Mutating an antibody Fv against a DUF4286 family protein

The target is a DUF4286 family protein from Gammaproteobacteria: MKSGKKTQTAYLIAFTNPLPGKEDEYNQWYDKVHLKEVVAIDGFISGRRFKLAPHQMGGAEHQYRYMVMYEVESGKSKTIIEKLVATMPGMRIDPVVDLAESPNFLVESIGDRYLK

Starting Fv, with heavy chain (HC) and light chain (LC) each numbered sequentially: VH: EVQLQESGPSLVKPSQTLSLTCSVTGDSVDVGLWSWIRKFPGNKLEYMGYINLEGDTYYHPSLKSRISITRDTSKNQYYLQLNSVTTEDTATYYCASEIQYVWGAGTTVTVSS VL: DIVLTQSPATLSVTPGDSVSLSCRASQSVHQILHWYQQKSHESPRLLIKYVRKRMSGIPSRFSGSGSGTDFTLSINSVETEDFGMYFCQQGKSNPLTFGGGTKLEIK

The two are predicted to dock like this:
């Protein structure tokens, strides 16, 4: 299993929204502080933020306007959650993000990237 | 199904060492964050500390000189040791999983002559 | 240490009443404030995370509000199974701390 680790990918995918009226502060905090703090956690490799695109299937309304994809070490999903929980009290979390509605998902690849 | 169960003495004399065991079923102690919390008479709760997968510990600053949290992965257990106890250490002691949000039933320890 | 002060210490009510339990922090914890319930002879149970997110299986009569330093747990139409202790807990800074608790008891 571990011999294929270099070809396997894993991600922590997190969805958040800014608190009402705090979108500029939320983006500044995420870009300048939060992304760096999370990527610095052992087992994280990189992170990239996304904004909901203006055109969507099935209409324009979606619950979350922002997403981040963190690449994490494959085969260590159990330890990634542990590291997040242990690090959280030391993180700078500005009062700009809705933490109550902040789902995240750890995912592992199950196939090779298919290229056209 | 994660379950945690505390065990150990119910009575300890002042100046002695309190030693408690948490037995875990349904999950492995070699991964995760495994903590001890205590509830004093009068219902005050205190977060005592935890042990992580690497064996690293965090301890409440007020306990740091006399607390030790360790584990034995072959028995799937982790332990609390609290040195030099006084009557102020009388409490119900809980073990808990910080990731699964599951607590043991608790064990009451009285420190008394 | 961040001190959490819960009030009242005891709240005596009749089933069907609606109640509010207060938790005030000595410094801002932003939204990193959680609520636990402990019934007699039971382990504490996490009710609400991050001020207002109910955990799975928690009835909708429980709700939370607040931010910064002032927080409220509300119970609409208290049921007999709701009697017990309620604790707030902050996760903003180590050491993690709990409030002194509010006892909800039958009148």
């Amino acid at each position: 299993m571990k011999s294929g680790k270099k070809t396997q990918t894993a991600y922590l995918i997190a969805f958040t929204n800014p608190l009402p009226g705090k979108e500029d502060e939320y983006n500044q905090w995420y870009d300048k502080v939060h992304l760096k703090e999370v990527v610095a956690i052992d087992g994280f490799i990189s992170g990239r933020r996304f904004k909901l695109a203006p055109h969507q299937m099935g209409g324009a309304e979606h619950q979350y306007r922002y997403m981040v994809m963190y690449e994490v070490e494959s085969g260590k999903s159990k330890t990634i959650i542990e590291k997040l929980v242990a690090t959280m009290p030391g993180m700078r979390i500005d009062p700009v993000v809705d933490l109550a509605e902040s789902p995240n998902f750890l995912v592992e690849s199950i196939g090779d990237r298919y290229l056209k | 199904e994660v379950q945690l169960q505390e065990s150990g003495p119910s009575l300890v004399k002042p100046s002695q060492t309190l030693s408690l065991t948490c037995s875990v079923t349904g999950d492995s102690v070699d991964v995760g964050l495994w903590s001890w919390i205590r509830k004093f008479p009068g219902n005050k709760l205190e977060y005592m500390g935890y042990i992580n997968l690497e064996g690293d510990t965090y301890y409440h600053p007020s306990l740091k000189s006399r607390i030790s949290i360790t584990r034995d992965t072959s028995k799937n257990q982790y332990y609390l040791q609290l040195n030099s106890v006084t009557t102020e250490d009388t409490a119900t002691y809980y073990c808990a999983s910080e990731i699964q949000y599951v607590w043991g039933a608790g064990t009451t320890v009285t420190v008394s002559s | 240490d961040i001190v959490l002060t819960q009030s009242p210490a005891t709240l005596s009510v009749t089933p069907g009443d609606s109640v509010s339990l207060s938790c005030r922090a000595s410094q801002s914890v932003h939204q990193i404030l959680h609520w636990y319930q402990q019934k007699s002879h039971e382990s504490p149970r996490l009710l609400i995370k991050y001020v207002r997110k109910r955990m799975s299986g928690i009835p909708s009569r429980f709700s939370g509000s607040g931010s910064g330093t002032d927080f409220t747990l509300s119970i609409n139409s208290v049921e007999t199974e709701d009697f017990g202790m309620y604790f707030c807990q902050q996760g903003k800074s180590n050491p993690l701390t709990f409030g002194g608790g509010t006892k909800l008891e039958i009148k």

All structures and binding changes here are computational predictions, not experimental observations.

1. Our model suggests that LC R52K hinders recognition of the target. LC Arg52, in CDR-L2, forms a salt bridge with target Asp98 and rests against target Ala100. Lysine keeps the charge and the Ala100 contact but loses the bridge, perhaps because it lacks arginine's reach and broad guanidinium group. Arg52 stays.

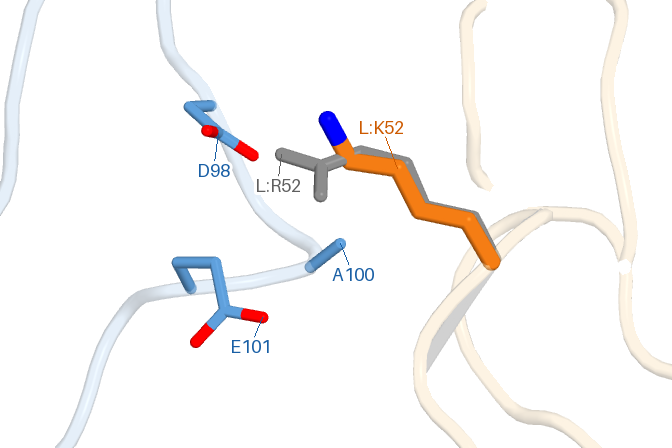
LC R52K beside target Asp98, Ala100 and Glu101, with the old side chain in gray, the new one in orange and target residues in blue. In every panel, a dashed line is a polar contact in that particular model; the text follows the consensus of the predictions, so the two can differ.

2. LC R52I on the target: probable large impairment. Isoleucine is short, branched and uncharged, so it cannot replace the salt bridge to target Asp98. The model finds no reliable binding arrangement, leaving no new contacts to inspect, and the mutation is dropped.

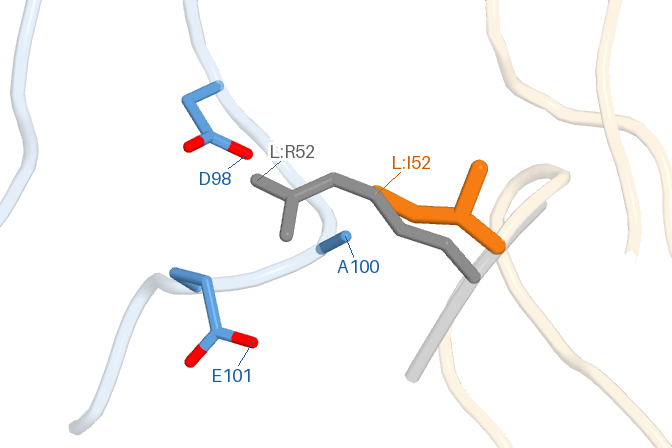
LC R52I with target Asp98, Ala100 and Glu101.

3. For the HC V31E mutant, the predicted verdict is an improved binder. HC Val31, in CDR-H1, lies against target Lys78. Glutamate keeps that contact and adds a salt bridge to the lysine, which plausibly outweighs the loss of a hydrogen bond from LC Gln31 to the backbone of target Val97. This mutant becomes the parent sequence.

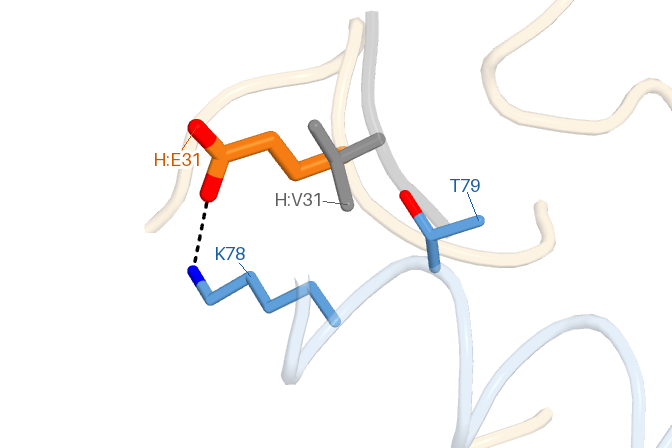
HC V31E next to target Lys78 and Thr79.

4. As for HC I99F, the binder is predicted to end up binding far worse than the parent sequence. HC Ile99, in CDR-H3, sits against helix residues Ile81 and Glu82 of the target, and phenylalanine touches the same residues. The contacts don't explain the drop, though a rigid ring may fit this space poorly. Ile99 is kept.

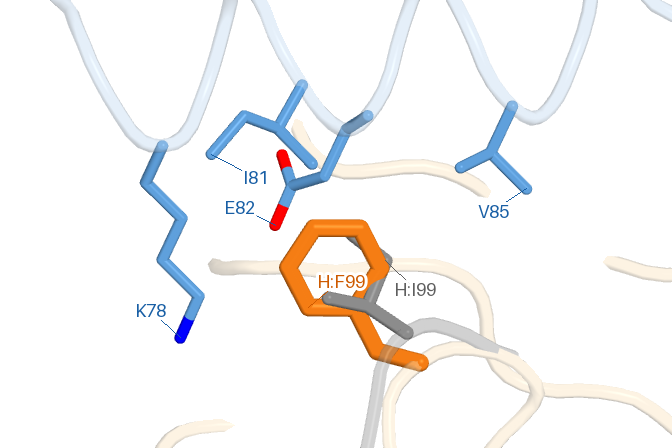
HC I99F among target Lys78, Ile81, Glu82 and Val85.

5. The binder bearing HC G32P + LC K53F is expected to stick to the target far worse than the parent sequence. HC Gly32 only grazes target Glu82, while LC Lys53 touches target Ala100 and forms a salt bridge with target Glu101. Proline restricts the CDR-H1 backbone and removes its NH, and phenylalanine removes a complementary charge from CDR-L2. No dependable complex emerges and either mutation could be responsible, so neither is kept.

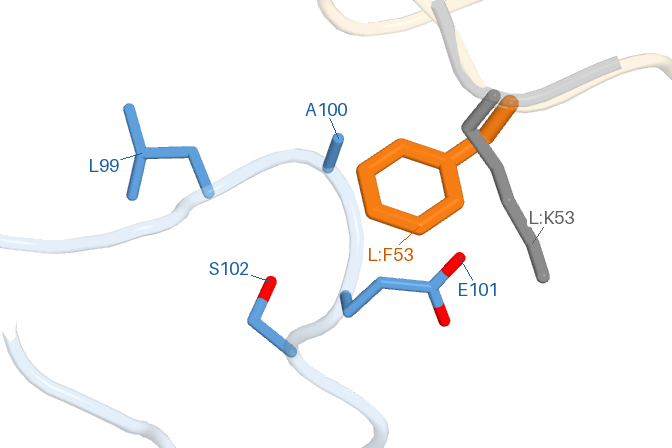
LC K53F, with the mutant laid onto the earlier design's pose, near target Leu99, Ala100, Glu101 and Ser102.

6. Our model suggests that LC R52M severely hinders recognition of the target. Methionine is long and flexible enough to preserve arginine's contact with target Ala100, but it cannot pair with target Asp98. With lysine costing less than either neutral replacement, the likely lesson is that positive charge matters here and arginine presents it best. The parent sequence is unchanged.

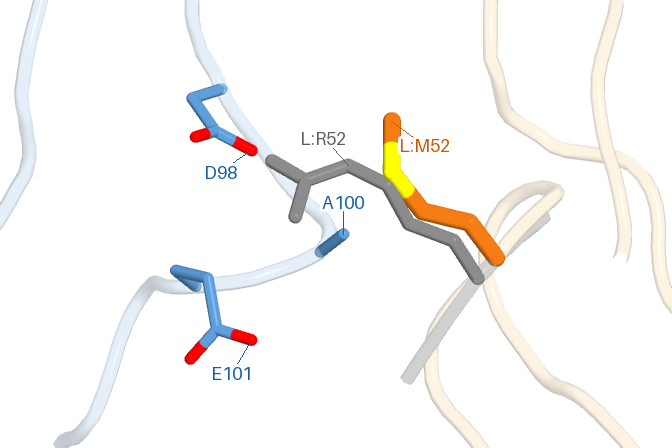
LC R52M alongside target Asp98, Ala100 and Glu101.

7. LC I32N + Y50W on the target: probable large impairment. In the parent sequence, LC Ile32 contacts target Ile93 and Leu99, and LC Tyr50 covers target Leu99 and Ala100. Asparagine puts a polar group into this hydrophobic patch, while tryptophan needs more room. The complex cannot be modelled with confidence and the two effects cannot be separated. Both mutations are discarded.

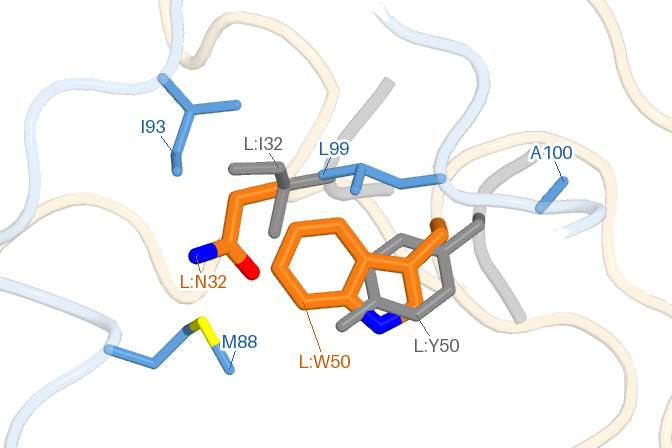
LC I32N + Y50W with target Met88, Ile93, Leu99 and Ala100.

8. For LC Y50M, the computed verdict is a badly impaired binder. This replaces the CDR-L2 ring lying over target Leu99 and Ala100 with a flexible chain, and the mutant has no trustworthy docked structure. Hydrophobicity alone seems insufficient, so the flat shape of the ring may matter. Tyr50 remains.

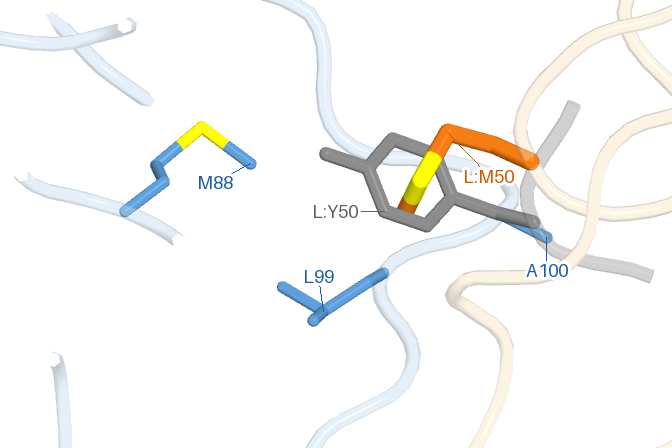
LC Y50M facing target Met88, Leu99 and Ala100.

9. As for LC H30N + S93L, the binder ends up binding better in the prediction. Like histidine, LC Asn30 in CDR-L1 hydrogen-bonds to the backbone of target Ile93 and touches target Pro95. Like serine, LC Leu93 in CDR-L3 only brushes target Pro89 and Gly90. Elsewhere, LC Gln31 regains its bond to the target Val97 backbone, but HC Glu31 loses its salt bridge to target Lys78 and LC Ile32 loses touch with target Ile93. These shifts don't clearly account for the gain, and neither mutation can be credited alone. Both enter the parent sequence.

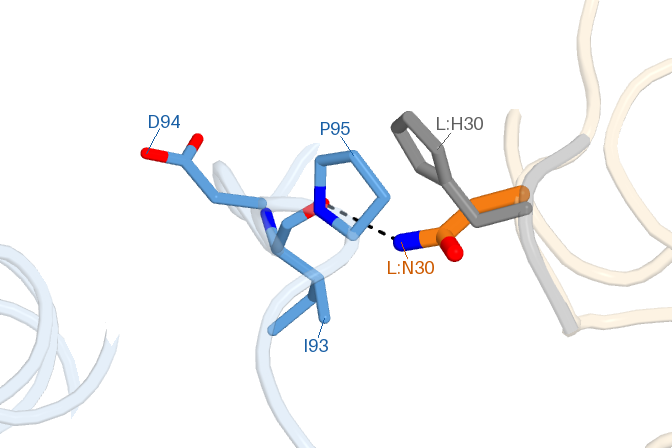
LC H30N beside target Ile93, Asp94 and Pro95.

10. The binder bearing HC L53S is predicted to stick to the target better than the parent sequence. HC Leu53, in CDR-H2, leans on target Thr79, Glu82 and Lys83, a polar stretch of helix. Serine gives up that packing and hydrogen-bonds to Glu82 through both its backbone and its hydroxyl. A small donor probably suits the carboxylate better than a greasy side chain does. The mutation is carried forward.

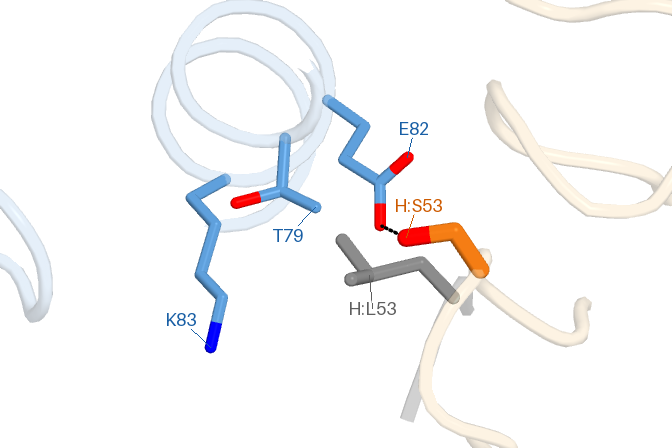
HC L53S with target Thr79, Glu82 and Lys83.

11. Our model suggests that LC N94W has little effect on recognition of the target. LC Asn94, in CDR-L3, touches target Pro89. Tryptophan keeps that contact, reaches target Ala86 and hydrogen-bonds to its backbone. HC Asp27, Ser28 and Glu31 also gain polar interactions with target Lys78, while packing is lost between HC Ile99 and target Glu82 and between LC Lys53 and target Glu101. The gains and losses may cancel, and Asn94 stays.

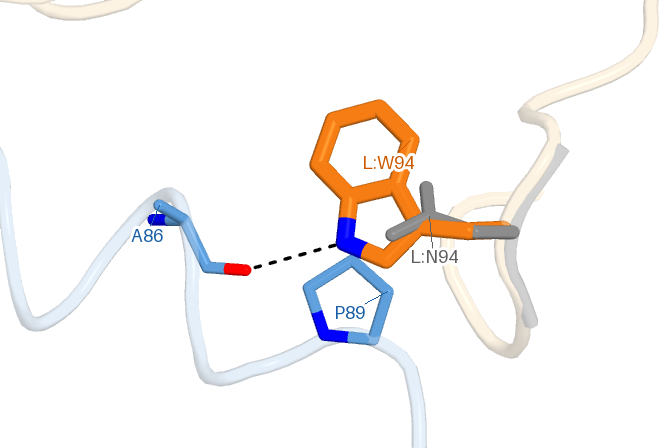
LC N94W near target Ala86 and Pro89.

12. HC L33Y on the target: probable large impairment. HC Leu33, in CDR-H1, nestles against target Val85 and Ala86. Tyrosine may be too long and rigid to fit against this helix face, but with no credible model of the complex, that remains a guess. Leu33 is retained.

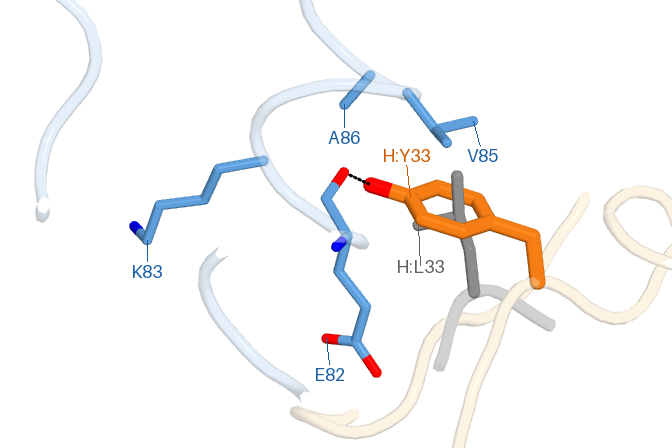
HC L33Y by target Glu82, Lys83, Val85 and Ala86.

13. For LC Y50F, the predicted verdict is an equivalent binder. Phenylalanine preserves tyrosine's contacts with target Leu99 and Ala100 and also touches target Met88. Set beside the methionine result, this suggests that the ring does the work and the hydroxyl is dispensable. The parent sequence keeps tyrosine.

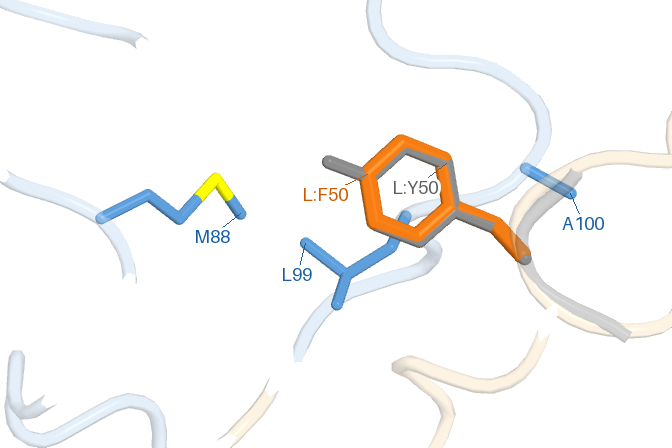
LC Y50F against target Met88, Leu99 and Ala100.

14. As for LC Q31I + Y50V, the binder is expected to end up binding much worse. LC Gln31 hydrogen-bonds to the backbone at target Val97 and Leu99, whereas isoleucine keeps only the nonpolar contact with Leu99. Valine at LC 50 still touches target Ala100 but no longer reaches Leu99. LC Asn30, Ile32 and Lys53 also lose packing against target Pro95, Leu99 and Glu101, respectively. The grip on this loop appears to loosen broadly, though each mutation's share is unknown. Neither is adopted.

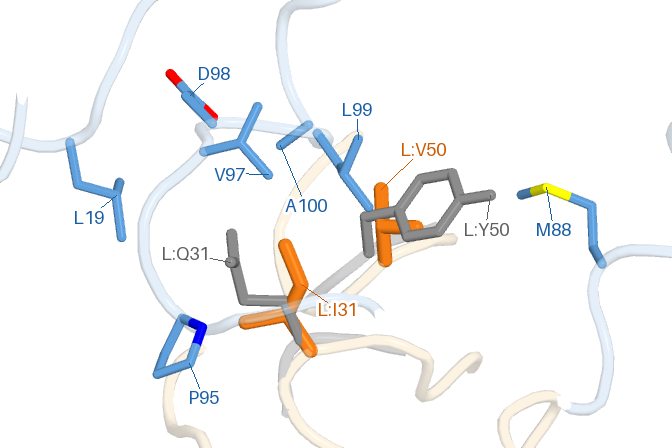
LC Q31I + Y50V with target Leu19, Met88, Pro95, Val97, Asp98, Leu99 and Ala100.

15. The binder bearing HC Y50K is modelled to stick to the target about as well as the parent sequence. HC Tyr50, in CDR-H2, rests on target Ala86, which lysine hardly reaches. Meanwhile, LC Asn30 picks up a hydrogen bond to the backbone of target Asp94. Either the tyrosine contributes little or the new bond compensates. The mutation is not carried forward.

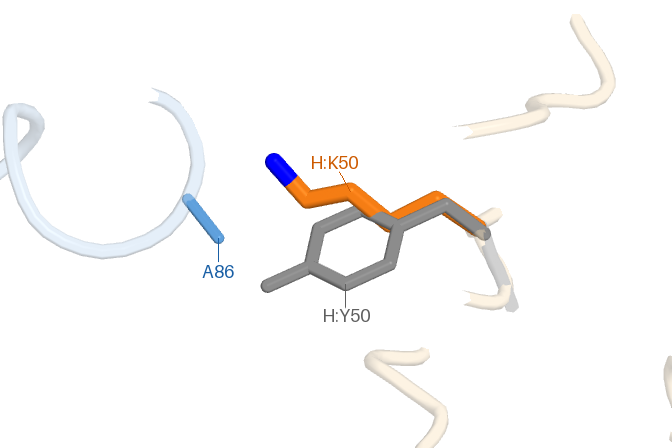
HC Y50K near target Ala86.

16. Our model suggests that HC S53R hinders recognition of the target. Arginine might seem a natural partner for target Glu82, but it only skims that residue and target Thr79, and serine's hydrogen bonds disappear. HC Gly32 loses its backbone bond to Glu82 too, and HC Glu54 comes close to that like charge. A new salt bridge from HC Asp27 to target Lys78 apparently cannot compensate. As with leucine, a larger side chain seems less suited to this spot, so Ser53 stays.

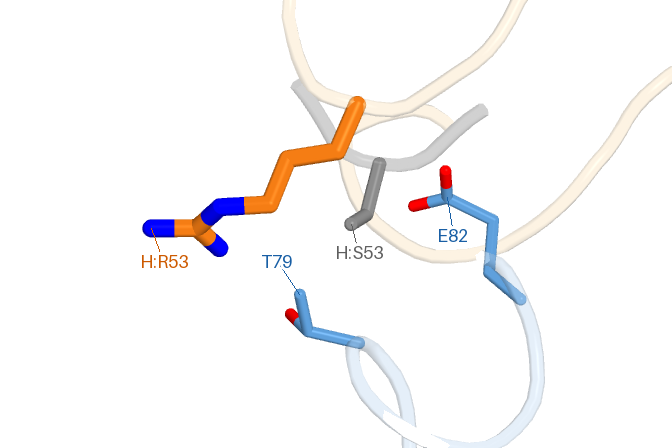
HC S53R beside target Thr79 and Glu82.

17. LC N30Y + L96F on the target: probable impairment. LC Tyr30 spreads across target Leu19, Ile93, Pro95 and Leu99, trading asparagine's bond to the Ile93 backbone for one to the target Val97 backbone. LC Gln31 loses its own bond to Val97, possibly through competition. LC Phe96 touches target Pro89 just as leucine does. HC Asp27 gains a salt bridge to target Lys78, and LC Lys53 loses packing against target Glu101. The wider contact brings no predicted benefit, and the loss cannot be assigned to one mutation. Both are dropped.

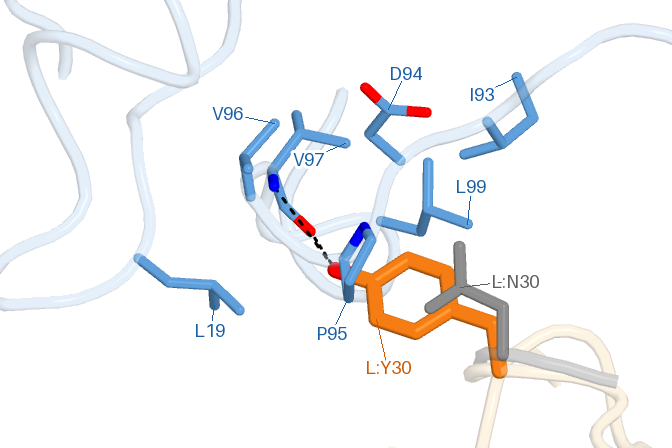
LC N30Y among target Leu19, Ile93, Asp94, Pro95, Val96, Val97 and Leu99.

The best design overall is mutant 10, carrying HC V31E + L53S and LC H30N + S93L. It is predicted to bind far better than the starting Fv, with a confidently modelled interface.

Its sequence is: VH: EVQLQESGPSLVKPSQTLSLTCSVTGDSVDEGLWSWIRKFPGNKLEYMGYINSEGDTYYHPSLKSRISITRDTSKNQYYLQLNSVTTEDTATYYCASEIQYVWGAGTTVTVSS VL: DIVLTQSPATLSVTPGDSVSLSCRASQSVNQILHWYQQKSHESPRLLIKYVRKRMSGIPSRFSGSGSGTDFTLSINSVETEDFGMYFCQQGKLNPLTFGGGTKLEIK

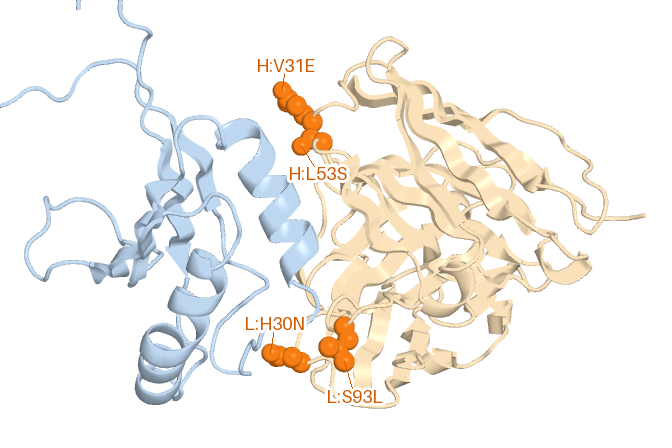
The final complex, with the target in pale blue, the binder in pale orange and side chains that differ from the start as orange spheres.

Along the target helix from Lys78 to Ala86, the predictions favor aliphatic side chains at HC Leu33 and Ile99, and a small hydrogen-bond donor at HC 53, which joins the HC Gly32 backbone in engaging target Glu82. They also favor glutamate at HC 31 beside target Lys78, although that salt bridge is absent from the final model.

Along the target loop from Ile93 to Glu101, they favor arginine at LC 52 for Asp98 and a tyrosine or phenylalanine ring at LC 50 over Leu99 and Ala100. Polar LC Asn30 and Gln31 for the loop's backbone, hydrophobic LC Ile32 for Leu99 and positive LC Lys53 for Glu101 also look worth keeping, though they were only changed in double mutants. LC 94 and HC 50 appear more tolerant.

The predictions argue against aromatic rings at HC 33 or 99, bulky side chains at HC 53, a neutral residue at LC 52 and removing the ring at LC 50.